Nanobody substitutions against a DUF465 domain-containing protein

The nanobody covers a helical surface of its target, a DUF465 domain-containing protein. Two stretches, distant in sequence, form this surface, mixing hydrophobic side chains with glutamates, histidines and basic residues. Nothing here is measured at the bench: structures and effects on binding alike are computed.

Target sequence: MAELLEENLGAEIERLVAEHRRYSQRLEELMGKPYLSAEEQMEEVRMKKLKLHAKDLISALEHRAAAVA

Starting nanobody: QVQLVESGGALVQPGGSLRLSCAASGFTVSDSYMRWYRQAPGKEREWVAGMLDDDDFTSYEDSVKGRFTISRDDARNTVYLQMNSLKPEDTAVYYCNVYKGRQYWGQGTQVTVSS

The two are predicted to dock like this:
């Protein structure tokens, strides 16, 4: 049971890490532009929120696993 | 192939400081979620700290927050754990960890905090 939970936790965290990387890459592309359209400005806000959410989820998973152990 | 090698563990007095190193090979630490765990005698292995980006994402178990700092050197492909204000409760074998399709662990490095 503990080993299965560790593997599921690892896989979920890796998925979130991949999402966080994707959002960071898109943000970097947007920040590199001299001018952002209205849609790009909205996308920037959305990417920042999704990046923060991914970080929060990773942190929550780590703290939940630590509390159970 | 993925390998993690910890070093820097030692015997130190309470209140002392120590820096652990985790040399990584087979993957790039700068694009990975790197973690430190520790295991005290007779206890389960517990998460200590995690790092995804430089200052964008670092997180710590409550009892080490403010005392321990995770960092990395991308040129050396190495992760560090700076441990300050060490307490006897920090005595454990410390492990570096990454998940790349499965869990990878180093062999561990012993930290002992005792008078």
């Amino acid at each position: 049971m503990a080993e299965l939970l560790e593997e599921n936790l690892g896989a979920e965290i890796e998925r979130l890490v991949a999402e966080h990387r994707r959002y960071s890459q898109r943000l970097e592309e947007l920040m590199g532009k001299p001018y952002l359209s209205a849609e790009e400005q909205m996308e920037e806000v959305r990417m920042k929120k999704l990046k923060l959410h991914a970080k929060d989820l990773i942190s929550a998973l780590e703290h939940r696993a630590a509390a159970v152990a | 192939q993925v390998q993690l090698v910890e070093s820097g563990g030692a015997l130190v007095q309470p209140g002392g400081s120590l820096r652990l190193s985790c040399a990584a090979s087979g993957f790039t630490v700068s694009d990975s979620y790197m973690r430190w765990y520790r295991q005290a005698p007779g206890k389960e292995r517990e998460w200590v700290a995690g790092m995804l980006d430089d200052d964008d994402f670092t997180s710590y178990e409550d009892s080490v927050k403010g005392r321990f700092t995770i960092s990395r050197d991308d040129a050396r492909n190495t992760v560090y754990l700076q441990m300050n204000s060490l307490k006897p409760e920090d005595t454990a074998v410390y492990y570096c960890n990454v998940y790349k399709g499965r869990q990878y662990w180093g062999q561990g490095t012993q930290v002992t905090v005792s008078s």

Residues are numbered sequentially along each chain, not by an antibody scheme, and substitutions are always in the nanobody. Each variant is compared with the parent sequence, the best design so far, and its substitutions are kept only if it becomes the new parent.

1. What happens with Y to R at position 33 in CDR1 and F to T at position 57 in CDR2? Result: The pair is predicted to weaken binding greatly. In the parent, nanobody Y33 lies against target I13, V17, I58 and E62 and hydrogen-bonds to E62, while nanobody F57 rests on target K55. The variant cannot be placed reliably. Removing both rings probably sacrifices nonpolar contact, though their shares cannot be separated.

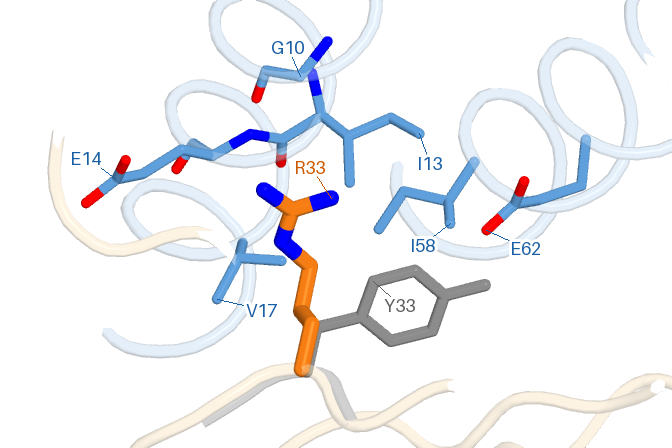
Y to R at position 33, overlaid on the parent's pose near target I13, V17, I58 and E62, with the old side chain gray, the new one orange and target residues blue. Each close-up shows one of several predicted models, with close polar atoms joined by dashes; the text goes by what most predictions agree on, which may be fewer bonds.

2. What follows from F to W at position 57 and G to N at position 101 in CDR3? Result: The combination is predicted to be neutral, and the parent stays. Nanobody W57 keeps the contact with target K55 and also reaches I58 and S59. Nanobody N101 loses the backbone hydrogen bond that glycine makes to target E14. A gain and a loss may cancel, or both may matter little.

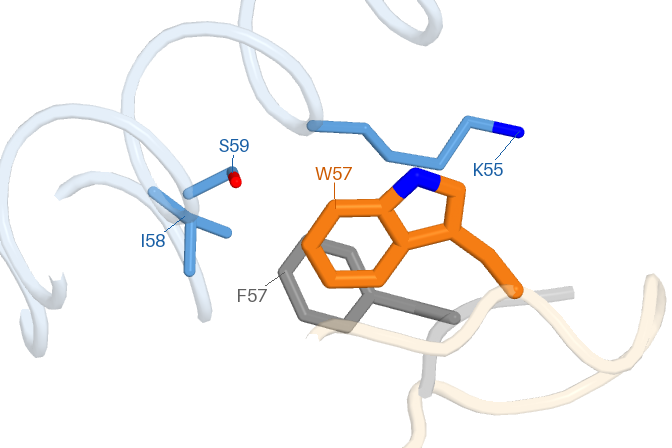
F to W at position 57, with target K55, I58 and S59.

3. How does the nanobody respond to R to F at position 35 in CDR1 and Y to R at position 99 in CDR3? Result: Predicted binding is much weaker. The parent's R35 forms a salt bridge with target E62, and its Y99 covers target G10, A11 and E14. No dependable complex emerges for the variant. Phenylalanine cannot pair with a carboxylate, and arginine may fit poorly over the flat patch left by glycine and alanine.

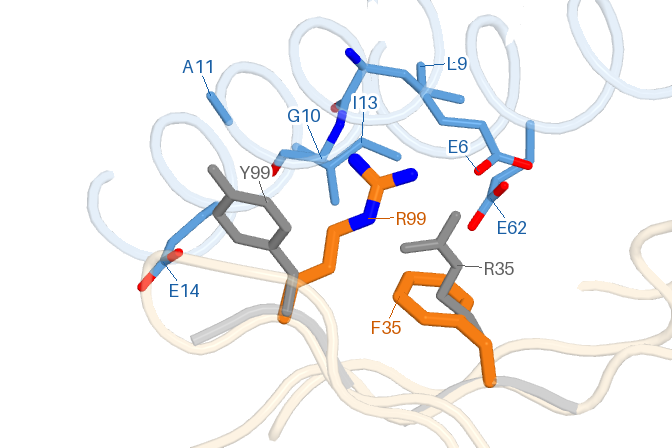
Y to R at position 99 and R to F at position 35, overlaid on the parent's pose near target G10, A11, E14 and E62.

4. What comes of Y to L at position 33 with D to S at position 53 in CDR2? Result: This variant scores far below the parent. Its placement on the target is uncertain. Nanobody D53 only grazes target H20 in the parent, so suspicion falls on position 33, where leucine stays hydrophobic but offers neither a ring nor a hydrogen bond to target E62.

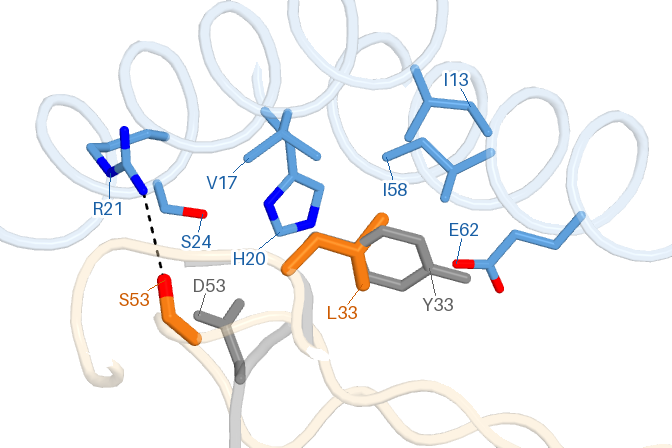
Y to L at position 33 and D to S at position 53, with target I13, V17, H20, I58 and E62.

5. What about Y to F at position 33 and F to L at position 57? Result: A large predicted loss follows. The model finds no convincing arrangement of the two proteins. Phenylalanine keeps the ring at position 33 but lacks the hydroxyl that bonds to target E62, so a ring alone may be insufficient. Leucine also replaces the ring beside target K55, which could contribute.

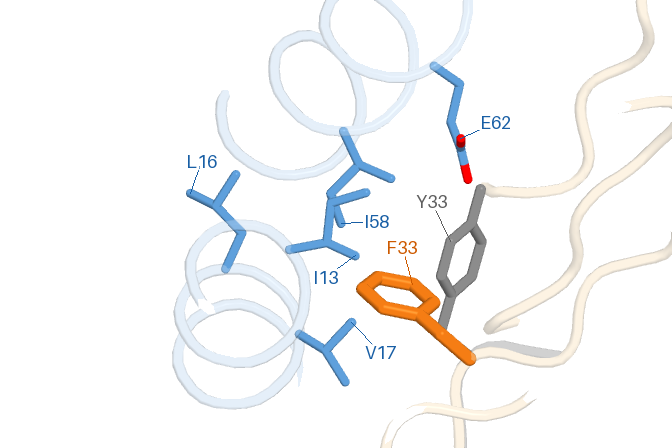
Y to F at position 33, overlaid on the parent's pose near target I13, V17, I58 and E62.

6. Where do S to Y at position 32 in CDR1 and L to A at position 52 in CDR2 lead? Result: Together they are predicted to weaken binding. The parent's S32 merely brushes target R21, whereas its L52 sits against target V17 and H20. The variant has no well-defined binding position. Alanine may leave a gap where leucine fits, or the bulky tyrosine may crowd its neighbours.

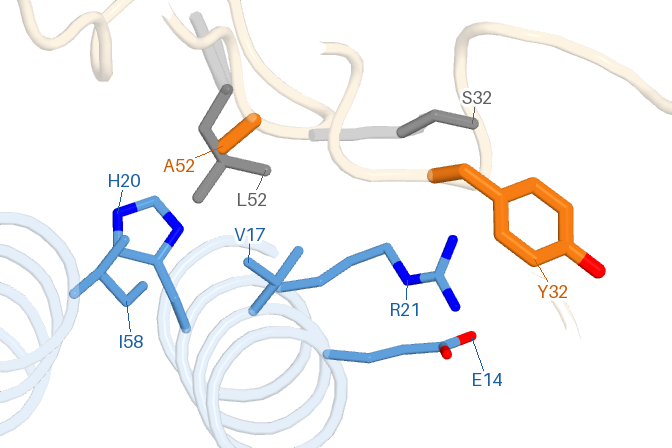
L to A at position 52 and S to Y at position 32, with target V17, H20 and R21.

7. What is the effect of S to Q at position 59 in CDR2 and Q to N at position 103 in CDR3? Result: Predicted binding is much stronger, and this variant becomes the parent. The old serine scarcely reaches target S59, but nanobody Q59 hydrogen-bonds to it and lies against both it and target H63. Nanobody N103 preserves the hydrogen bond to the backbone of target E6 and adds close contact and a backbone hydrogen bond with target E7. Elsewhere, salt bridges join nanobody D31 to target R21 and nanobody R45 to target E6. Both amides seem well sized for their polar surroundings, but neither can take sole credit.

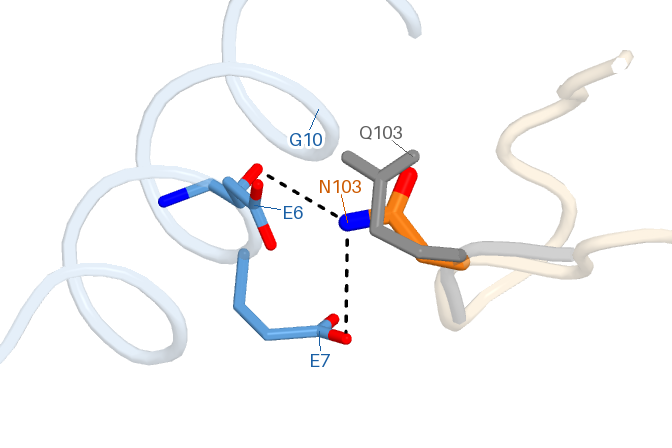
Q to N at position 103, with target E6, E7 and G10.

8. How do D to I at position 55 in CDR2 and Y to K at position 99 fare? Result: They are predicted to be strongly deleterious. In the parent, nanobody D55 makes salt bridges with target K51 and K55, and nanobody Y99 spans target E7, G10, A11 and E14. The variant's docking is unresolved. Isoleucine gives up the charge pairing, and lysine, despite the nearby glutamates, probably cannot replace a broad ring.

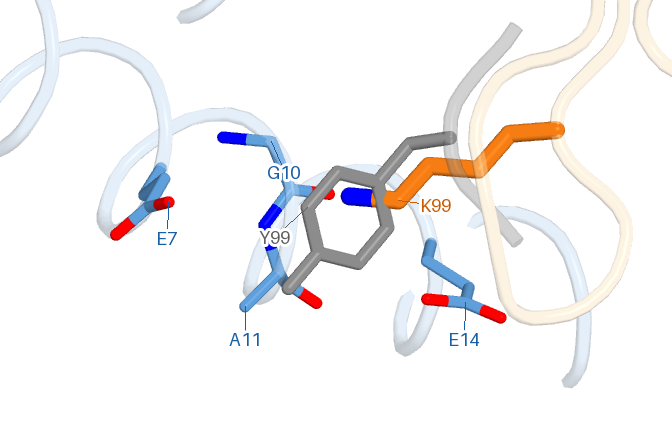
Y to K at position 99, with target E7, G10, A11 and E14.

9. What changes with D to H at position 54 in CDR2 and D to W at position 55? Result: The variant scores below the parent. Nanobody D54's hydrogen bond to target S24 and nanobody D55's salt bridges to target K51 and K55 disappear, and neither replacement makes a lasting contact. Nanobody D56 picks up target K51, but the nanobody also loses D31's salt bridge to target R21, Q59's packing against target H63 and G101's bond to target E14. The target's lysines appear to favor an acidic loop.

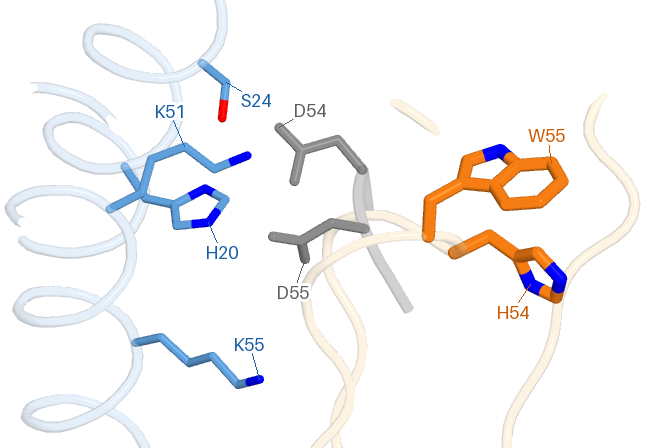
D to W at position 55 and D to H at position 54, with target H20, S24, K51 and K55.

10. What do S to E at position 32 and Y to W at position 33 bring? Result: The pair is predicted to strengthen binding and is carried forward in a new parent. Nanobody W33 retains target I13, I58 and E62 but not V17, and still hydrogen-bonds to E62, as an indole NH allows. Nanobody E32 lightly touches target R21, where serine has no stable contact. Nanobody D54 gains a hydrogen bond and packing with target H20 and a salt bridge to target K51. Meanwhile, nanobody D55 loses its salt bridges and nanobody W47 its hydrogen bond to target E62. A larger ring that still donates a hydrogen bond plausibly helps, but these mixed changes do not settle the cause.

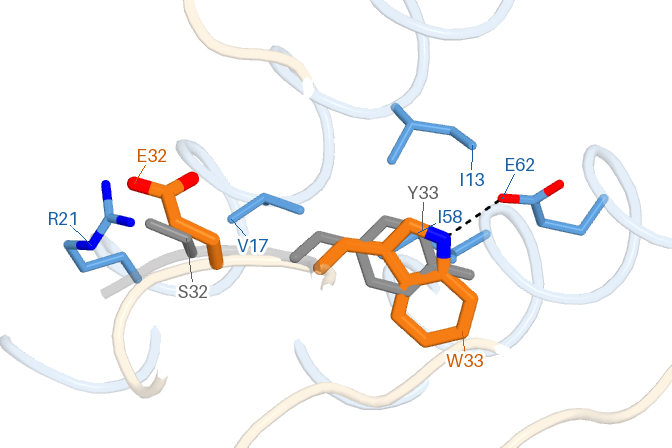
Y to W at position 33 and S to E at position 32, with target I13, V17, R21, I58 and E62.

11. What happens when Q to S at position 59 accompanies Y to T at position 99? Result: Predicted binding becomes far weaker. No trustworthy complex is obtained. Serine is probably too short for the hydrogen bonds that nanobody Q59 now makes to target S59 and H63, and threonine too small to cover the patch around target G10. Earlier parents tolerate serine at position 59, which points toward the tyrosine.

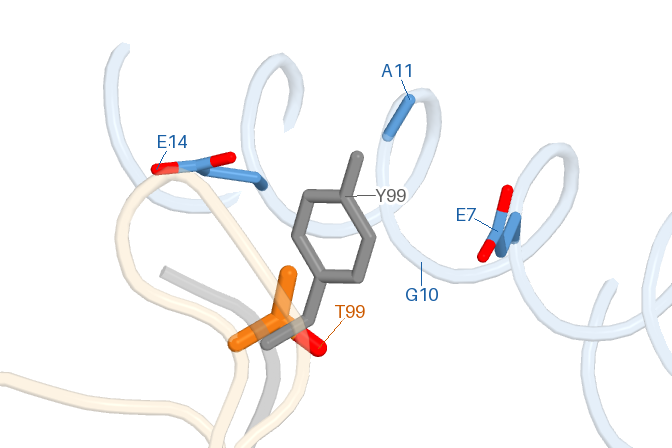
Y to T at position 99, with target E7, G10, A11 and E14.

12. How does the design take Y to G at position 99 and G to E at position 101? Result: The outcome is a large predicted loss. The variant's orientation on the target is undetermined. Glycine strips away the side chain covering target G10 and A11. Glutamate puts a negative charge where the parent's backbone bonds to target E14, so repulsion may add to the cost.

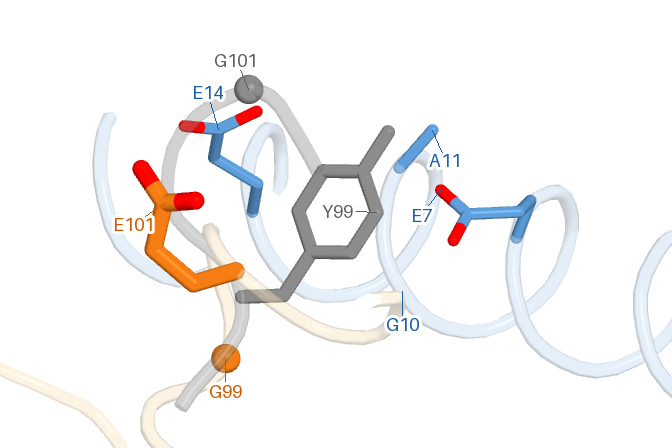
Y to G at position 99 and G to E at position 101, overlaid on the parent's pose near target E7, G10, A11 and E14.

13. What results from W to R at position 33 and Q to S at position 59? Result: This combination scores well below the parent. The model cannot settle on a complex. Arginine could in principle pair with target E62, but it is probably a poor substitute for a ring against target I13 and I58. Glutamine's reach to target S59 and H63 is removed as well.

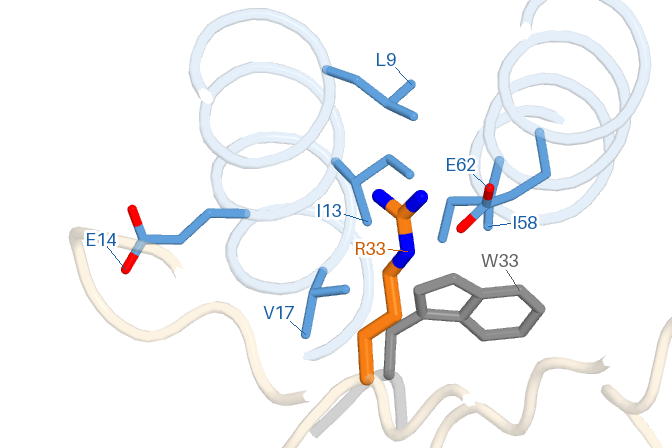
W to R at position 33, overlaid on the parent's pose near target I13, I58 and E62.

14. What of R to N at position 35 with Q to L at position 59? Result: Binding is predicted to weaken sharply. Nanobody N35 only skims target E62, without arginine's salt bridge. Nanobody L59 lies against target I58 and S59 but cannot hydrogen-bond to S59 or H63. Nanobody F57 gains contact with target I58, while nanobody D54 loses its packing against target K55. The added hydrophobic contact apparently fails to repay the lost polar bonds.

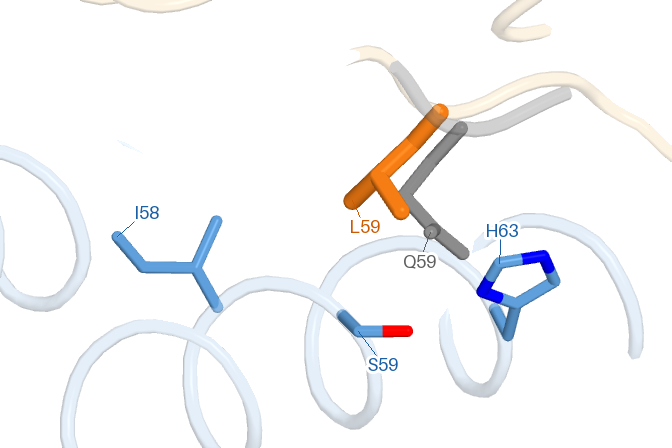
Q to L at position 59, with target I58, S59 and H63.

15. How do L to D at position 52 and G to L at position 101 compare with the parent? Result: Their predicted effect is severely deleterious. The variant has no credible modelled fit. Aspartate brings charge to the spot where leucine meets target V17 and H20, which may be costly to bury. Leucine at position 101 may disturb the backbone's approach to target E14, although asparagine there accompanies a neutral outcome in variant 2.

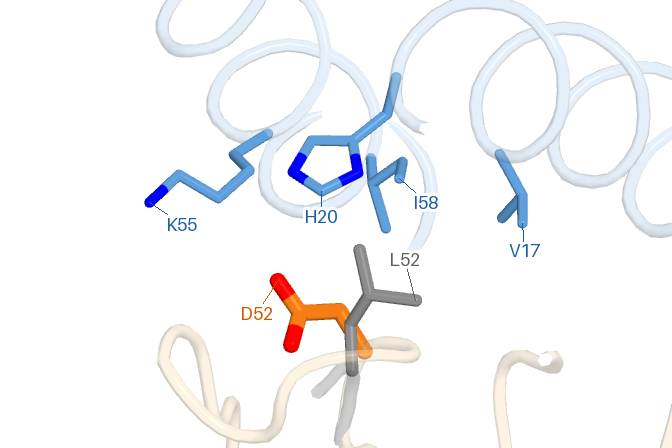
L to D at position 52, overlaid on the parent's pose near target V17 and H20.

16. What follows E to A at position 32 together with W to R at position 33? Result: Predicted binding is again much weaker. Where the variant sits remains unclear. Nanobody E32 has only a glancing contact with target R21, so losing the ring against target I13 and I58 is the likelier cause. Arginine at position 33 now accompanies a large predicted loss with three different partner substitutions.

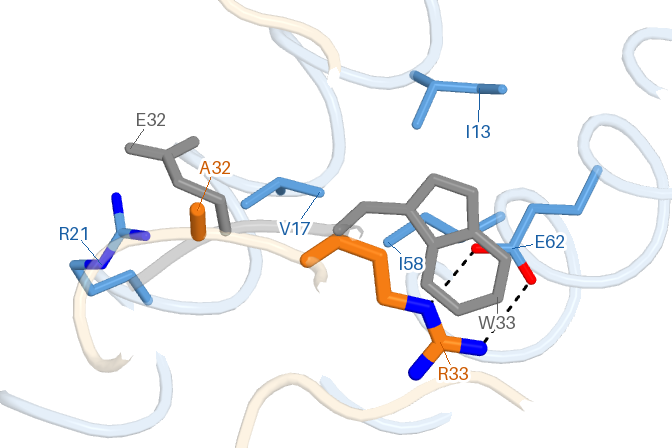
W to R at position 33 and E to A at position 32, with target I13, R21, I58 and E62.

17. What is the effect of Y to G at position 99 with N to Y at position 103? Result: The variant scores far below the parent. It yields no reliable structure of the complex. The ring over target G10 and A11 is gone, as is the asparagine that hydrogen-bonds to target E7 and the backbone of E6. A tyrosine farther along the loop apparently does not compensate.

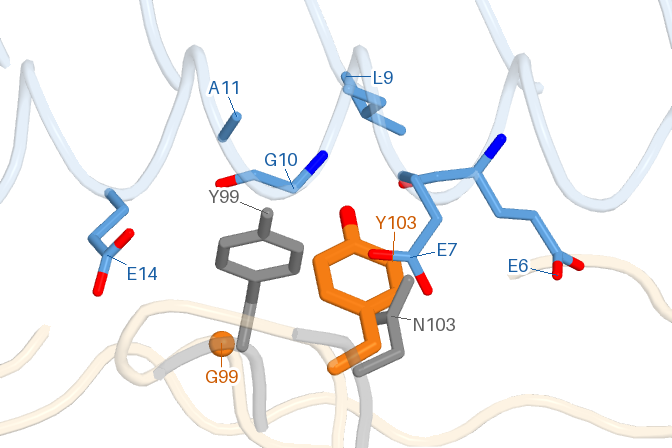
Y to G at position 99 and N to Y at position 103, overlaid on the parent's pose near target E6, E7, G10, A11 and E14.

The best design overall is variant 10, which differs from the start by carrying E32, W33, Q59 and N103. Its predicted binding is much stronger than the starting nanobody's, and its modelled interface is moderately confident.

Final nanobody: QVQLVESGGALVQPGGSLRLSCAASGFTVSDEWMRWYRQAPGKEREWVAGMLDDDDFTQYEDSVKGRFTISRDDARNTVYLQMNSLKPEDTAVYYCNVYKGRNYWGQGTQVTVSS

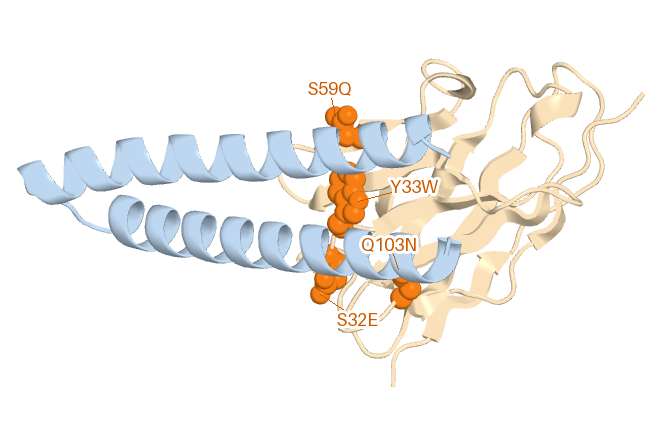
The whole final complex, with the target pale blue, the nanobody pale orange and side chains that differ from the start as orange spheres.

What does this target want from a binder? Because substitutions come in pairs, preferences at single positions are inferences. The predictions favor an aromatic hydrogen-bond donor at nanobody position 33, tryptophan or tyrosine, to cover target I13 and I58 and bond to E62. They also favor tyrosine at nanobody position 99, over target G10 and A11, and leucine at position 52, against target V17 and H20. Either phenylalanine or tryptophan appears acceptable at position 57, beside target K55.

Among polar contacts, the predictions favor arginine at nanobody position 35 for target E62, and an acidic loop around nanobody positions 54 and 55 for target K51 and K55. Glutamine at nanobody position 59 suits target S59 and H63, and asparagine at position 103 suits target E6 and E7. The predictions argue against small or positively charged replacements for the rings at positions 33 and 99, against shrinking or charging position 52, and against trading these polar bonds for hydrophobic bulk.